# Designing a minibinder for a surface antigen-like protein

The target is a surface antigen-like protein from *Emiliania huxleyi*.

Target sequence: VPDGVIALEGNAFRDCSALTAVTLPDSLTKIGGSAFSGCSALTAVTLPDSLTKIGGGAFCGLTTVTLPDSLTSIGDQAFDGCDSLTAVTLPGSLTSIGRCAFYCCSALTAVTLPDSL

Starting binder sequence: GPVIRFSPKLRRRLKRVVKEHPDAVRRVIRELRAAESAEDIRRAITNFLSTALGINAKNIGALLASLSEANIEALRDEFLRVLEEQ

Backbone model:
Amino acid sequence: VPDGVIALEGNAFRDCSALTAVTLPDSLTKIGGSAFSGCSALTAVTLPDSLTKIGGGAFCGLTTVTLPDSLTSIGDQAFDGCDSLTAVTLPGSLTSIGRCAFYCCSALTAVTLPDSL
Amino acid sequence: GPVIRFSPKLRRRLKRVVKEHPDAVRRVIRELRAAESAEDIRRAITNFLSTALGINAKNIGALLASLSEANIEALRDEFLRVLEEQ
Repeated sequence: VPDGVIALEGNAFRDCSALTAVTLPDSLTKIGGSAFSGCSALTAVTLPDSLTKIGGGAFCGLTTVTLPDSLTSIGDQAFDGCDSLTAVTLPGSLTSIGRCAFYCCSALTAVTLPDSL
Repeated sequence: GPVIRFSPKLRRRLKRVVKEHPDAVRRVIRELRAAESAEDIRRAITNFLSTALGINAKNIGALLASLSEANIEALRDEFLRVLEEQ
């Protein structure tokens, strides 16, 4: 993704099933809905510290994720189908989380709850 | 097995509630021990966190609904441990 981009559009990398890695610019504040939907080979991504919003249905293949301290919003089904994701720490900045955000996260065994919601 | 953790800040707030609102704490402990389903657990915790700590009920409800029943059972266990720990 080019430097200076502030938001990924909805569906930006939808169904890029061969995508194994992506570099997100430090300017990025928003990942649009379904941006990495169908990216089943994308098992990890470095989320930039400027990111405030993860759109609905954004990810499906992650095995790890580190949510940045700037994050305020997680959309509906944002991690739906991340069936190998084992742990998540919800940051204290989070003020909104959508329905079914972790639906079908069948391997999820460690969750750290914030005090902010 | 599942491990639910509370952020350090949330843990501190829960300990304050134990001291300041013992009746509310006793009520939620009773509800969690009597719960027969994951949905009973979700409801008890949502109501407690929203009324005793002012956490937004819609947000915490959505989070808990997205977690597996096994995670919800682990949440009950950790909640009881923290609230009953002196």

All structures and effects on binding described here are computed predictions, not measurements.

## 1. Position 59

What does N to R at binder position 59 do to the predicted strength of the complex? It weakens it greatly. N59, in the binder's fourth helix, hydrogen-bonds to the backbone of target T95 and rests against S96 and L117. With arginine, the binder cannot be placed reliably. The long, charged side chain may not fit so close to the target's backbone. The starting sequence remains the working design.

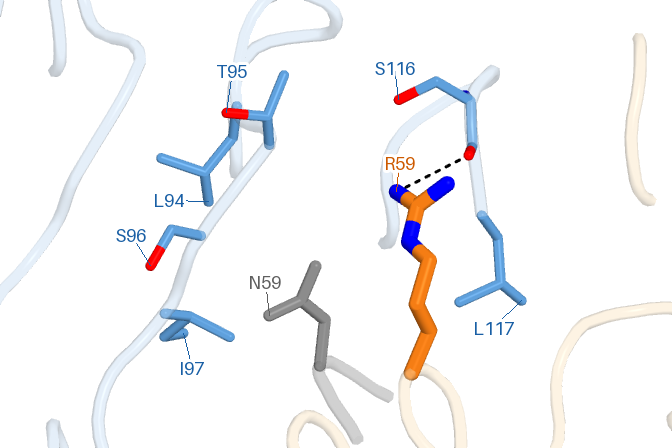
N to R at position 59 near target T95, S96, I97 and L117, with the old side chain gray, the new one orange and target residues blue. Here and below, any dashes link polar atoms that lie close in one sampled model; some don't hold up in repeat predictions, and the text doesn't count them.

## 2. Position 62

After A to N at position 62, how well is the binder expected to bind? Probably better than before. On the same helix, alanine only grazes target I97, G98 and R99. Asparagine lies against them and hydrogen-bonds to the I97 backbone, as binder N59 now does too. These bonds plausibly outweigh the contact lost between binder I4 and target L113. This candidate becomes the working design.

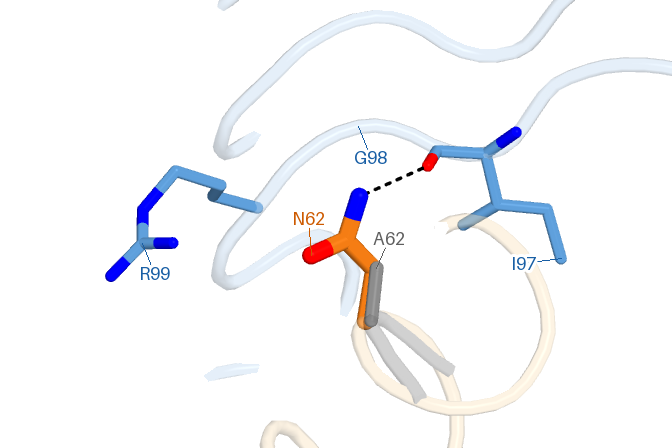
A to N at position 62, beside target I97, G98 and R99.

## 3. Positions 10 and 63

Is L to M at both positions 10 and 63 bad news for predicted binding? Yes, very bad news. L10, in the binder's first helix, sits against target L113, P114 and D115, while L63, in the fourth, meets target L90, I97 and F102. The candidate has no dependable bound arrangement and is dropped. Leucine's shape may matter at either site, but the pair cannot tell us which.

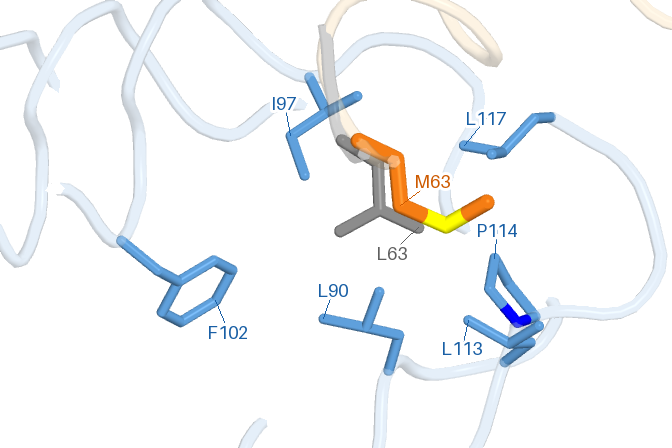
L to M at position 63, with target L90, I97, F102 and L113.

## 4. Position 75

Does L to A at position 75 help or hurt in the prediction? It hurts. L75, in the fifth helix, only brushes target L113, and alanine makes no lasting contact. Some contacts form elsewhere, but binder L63 loses target L90 and I97, and binder I4 loses target V111. Perhaps leucine supports the residues that do the binding. It stays.

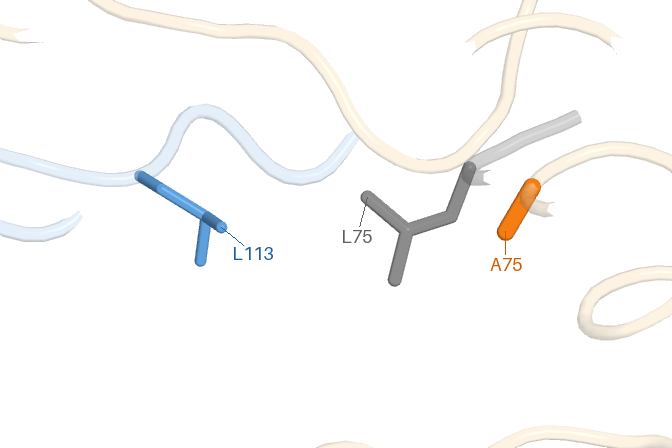
L to A at position 75, near target L113.

## 5. Position 59

What does N to V at position 59 do to the modelled complex? It weakens it sharply. Valine's side chain cannot supply asparagine's hydrogen bonds to the backbone of target T95 and I97, and no convincing placement emerges. Taken with the arginine result, this suggests a need for a compact polar group. N59 is kept.

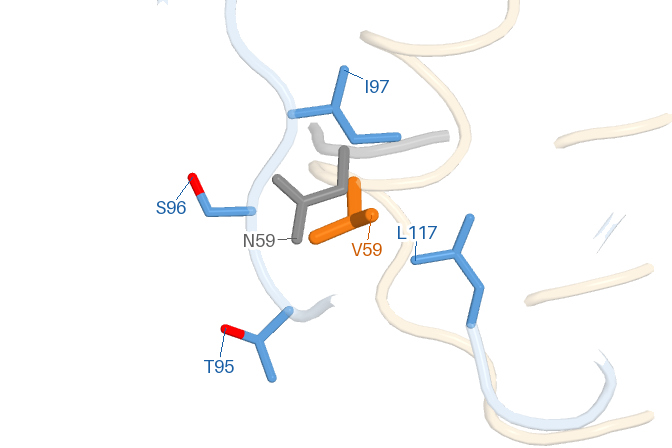
N to V at position 59, with target T95, S96, I97 and L117.

## 6. Position 9

After K to R at position 9, how well should the binder bind? Probably about as well as before. In the first helix, both side chains lie against target D115. Arginine adds a salt bridge, but surrounding water may make that pairing worth little. The working design keeps lysine.

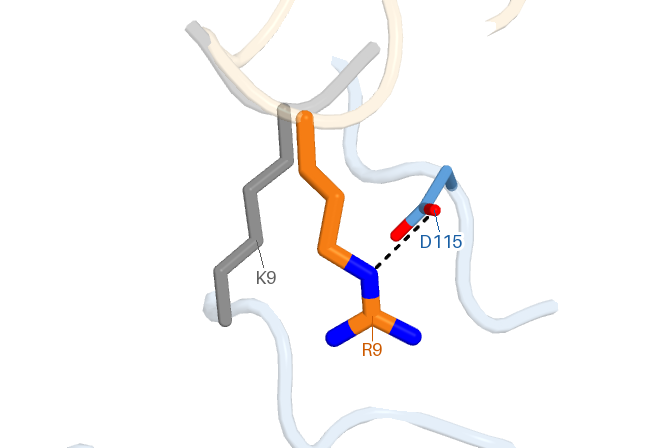
K to R at position 9, beside target D115.

## 7. Position 55

Is I to M at position 55 bad news for predicted binding? No, it is good news. In the working design, this loop isoleucine makes only glancing contact with target D115, S116 and L117. Methionine settles against D115 and L117, probably because its longer, flexible side chain bridges the gap. The substitution is carried forward.

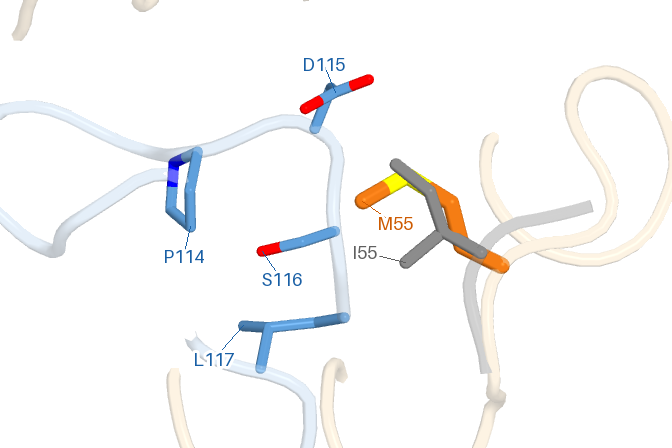
I to M at position 55, with target P114, D115, S116 and L117.

## 8. Position 10

Does L to R at position 10 help or hurt the computed binding? It hurts badly. Leucine covers target L113, P114 and D115, whereas the arginine candidate finds no trustworthy docking position. An acidic neighbor might seem to invite a positive charge, but nonpolar fit against L113 and P114 appears to matter more. L10 stays.

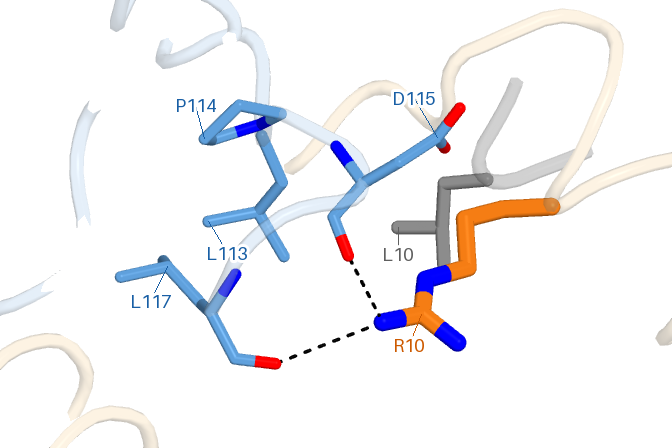
L to R at position 10, near target L113, P114, D115 and L117.

## 9. Position 63

What does L to F at position 63 do to the complex's predicted strength? It weakens it greatly. Phenylalanine retains leucine's contacts with target L90, I97 and F102 and also reaches V111 and L113. Touching more need not mean fitting better: the ring may crowd this hydrophobic patch, though the contacts alone do not explain the loss. Leucine is retained.

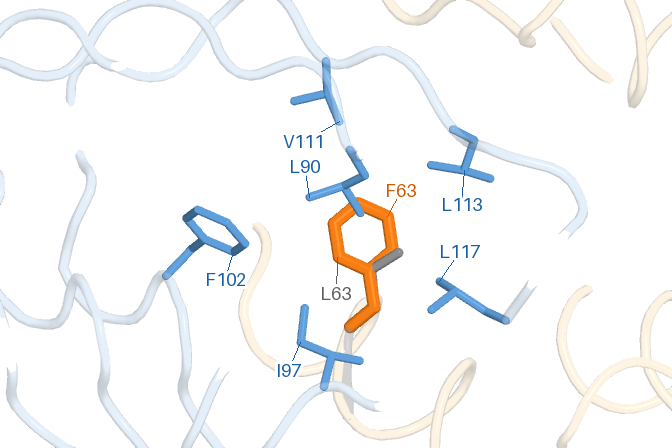
L to F at position 63, among target L90, I97, F102, V111 and L113.

## 10. Position 62

After N to G at position 62, how well is the binder predicted to bind? Probably less well than before. The hydrogen bond to the target's I97 backbone disappears, leaving faint contact with target G98, R99 and C100. Glycine also tends to loosen helices. Binder I4 regains target L113, apparently without compensating, so N62 stays.

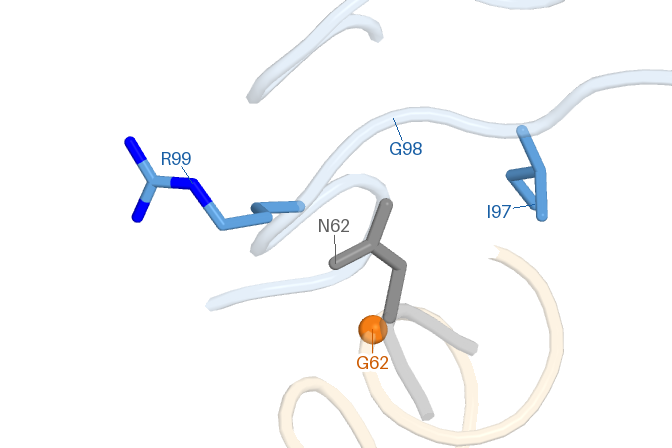
N to G at position 62, beside target I97, G98 and R99.

## 11. Position 75

Is L to N at position 75 bad news for modelled binding? Yes, and by a wide margin. Like alanine, asparagine gives up the light touch on target L113. Despite gains elsewhere, binder I4, F6 and L10 lose target V111, L113 and P114, respectively. Both results suggest that a sizable hydrophobic residue here steadies the binding face. L75 remains.

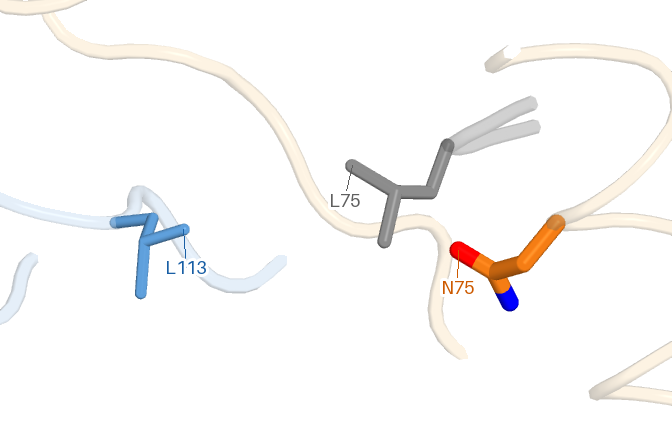
L to N at position 75, near target L113.

## 12. Positions 17 and 71

Do V to A at position 17 and N to L at position 71 help or hurt the prediction? They help. Position 17, in the first helix, has no lasting target contact either way. In the fifth helix, N71 hydrogen-bonds to the backbone of target L108, whereas leucine nestles against L108, T109 and V111. Binder I4 shifts from target V111 to L113. The added nonpolar contact is a plausible cause, but neither substitution is tested alone. Both enter the working design.

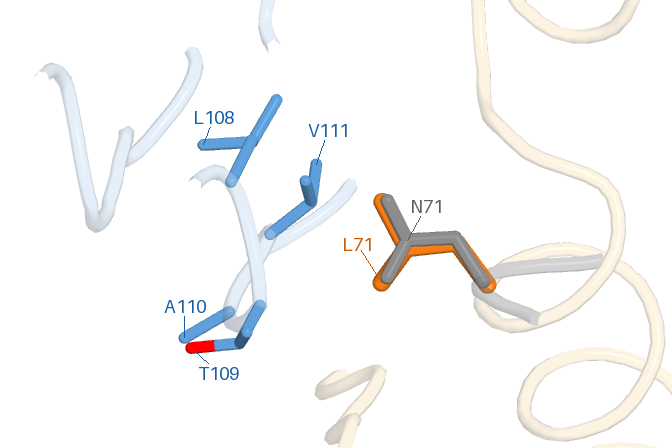
N to L at position 71, with target L108, T109, A110 and V111.

## 13. Positions 62 and 71

What do N to Q at position 62 and L to I at position 71 do to the predicted complex? They weaken it. Glutamine keeps the hydrogen bond to target I97 but no longer lies against that residue. Isoleucine keeps target L108 and V111 but misses T109. Binder I4 also loses target L113, while binder S7 and K9 gain polar contacts. Either substitution could loosen the fit, and neither is kept.

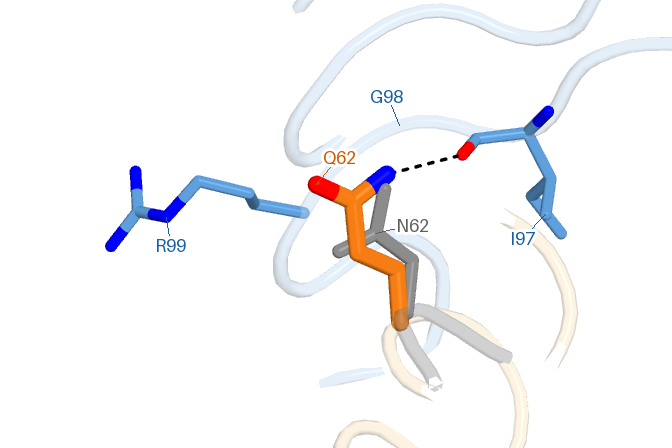
N to Q at position 62, beside target I97, G98 and R99.

## 14. Position 5

After R to M at position 5, how well is the binder expected to bind? Probably much as before. In the binder's strand, both residues form backbone hydrogen bonds with target V111 and L113 and lean on T112. Such pairing needs no particular side chain, which likely explains the tolerance. The working design retains arginine.

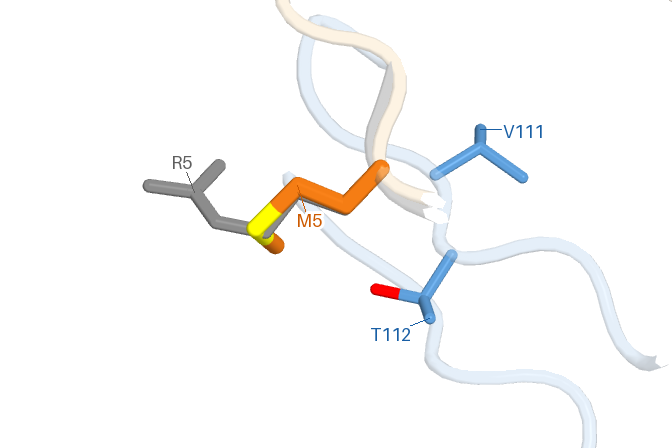
R to M at position 5, beside target V111 and T112.

## 15. Positions 13 and 63

Are R to N at position 13 and L to F at position 63 bad news for predicted binding? Yes, severely so. R13, in the first helix, holds target D115 through a salt bridge and a hydrogen bond to its backbone; asparagine scarcely reaches it. F63 again extends to target V111 and L113. Since phenylalanine alone brings a large drop, the cost of losing R13 is unclear. Both are discarded.

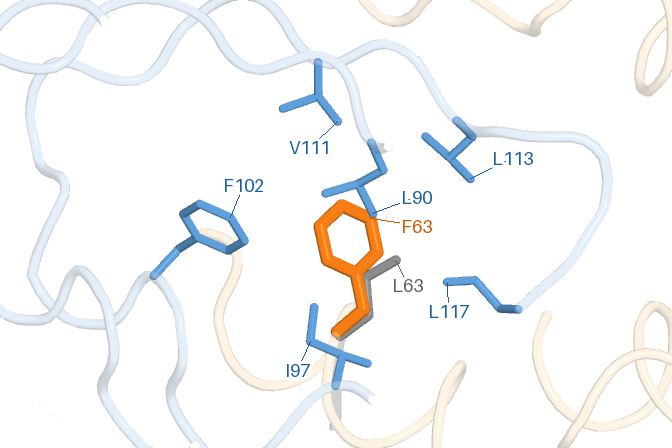
L to F at position 63, among target L90, I97, F102, V111 and L113.

## 16. Positions 6 and 71

Do F to M at position 6 and L to Y at position 71 help or hurt the modelled binding? They hurt considerably. F6, on the binder's strand, presses on target L113, which methionine only skims. Tyrosine hydrogen-bonds to the target's V111 backbone but loses L108. Among other shifts, binder V3 loses its backbone bond to V111. The strand pairing may be disturbed, though the blame cannot be divided. The working design is unchanged.

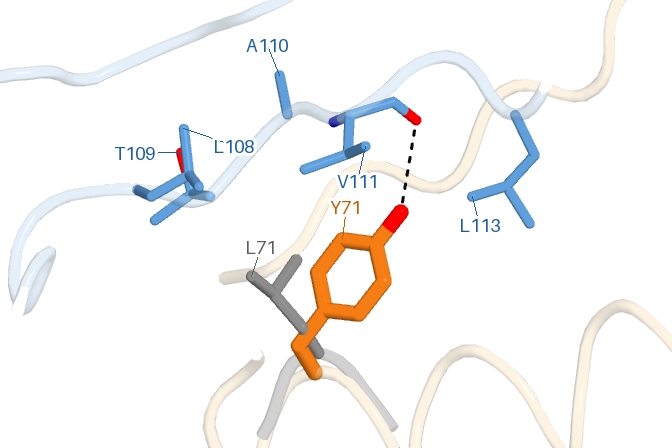
L to Y at position 71, with target L108, T109, V111 and L113.

## 17. Position 10

What does L to I at position 10 do to the predicted strength of the complex? It weakens it greatly. Isoleucine keeps target D115 but loses L113 and P114. It has leucine's size but branches nearer the backbone, so shape appears to matter as well as hydrophobicity. L10 is retained.

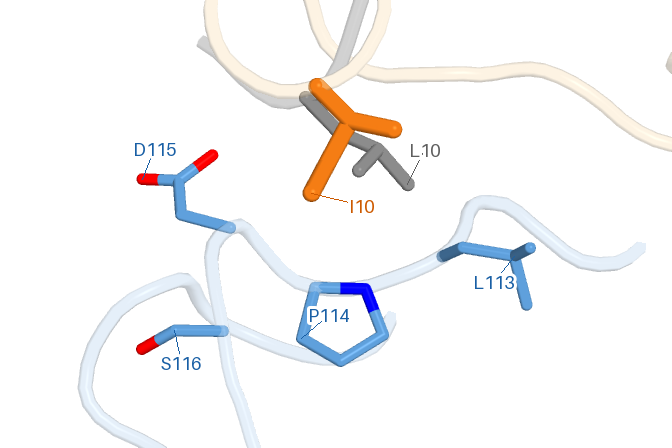
L to I at position 10, near target L113, P114, D115 and S116.

## What this target wants

The best design is candidate 12, predicted to bind far better than the start, with a confidently modelled interface. It carries V to A at position 17, I to M at position 55, A to N at position 62 and N to L at position 71.

Final binder sequence: GPVIRFSPKLRRRLKRAVKEHPDAVRRVIRELRAAESAEDIRRAITNFLSTALGMNAKNIGNLLASLSEALIEALRDEFLRVLEEQ

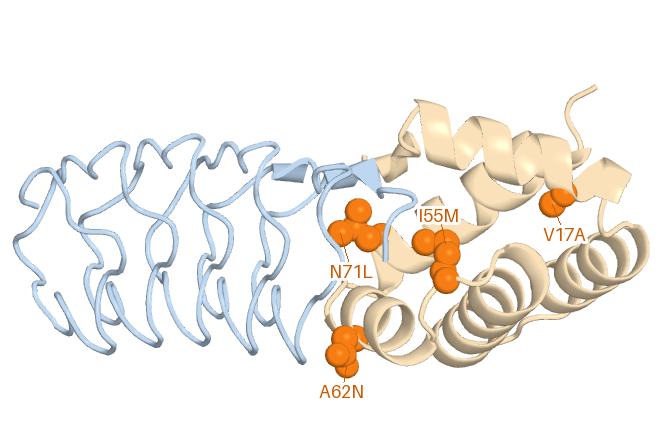
The final complex, with the target pale blue, the binder pale orange and side chains that differ from the start as orange spheres.

The predictions favor a binder strand whose backbone, through V3, R5 and neighboring S7, pairs with target T109, V111 and L113. Beside it, they favor closely fitted hydrophobic side chains: binder L10 on target L113 and P114, L63 on target L90, I97 and F102, and M55 on target D115 and L117. Binder L71 covers target L108, T109 and V111, though its benefit is seen only together with A17. Leucine is also preferred at position 75, probably as support.

Along the exposed backbone of target T95 and I97, the predictions favor asparagines at binder positions 59 and 62. Binder K9 and R13 meet target D115, but an added salt bridge from position 9 brings no notable gain, and position 5 accepts methionine as readily as arginine.

The predictions argue against arginine or isoleucine at binder position 10, arginine or valine at 59, glycine at 62, phenylalanine at 63, and small or polar residues at 75.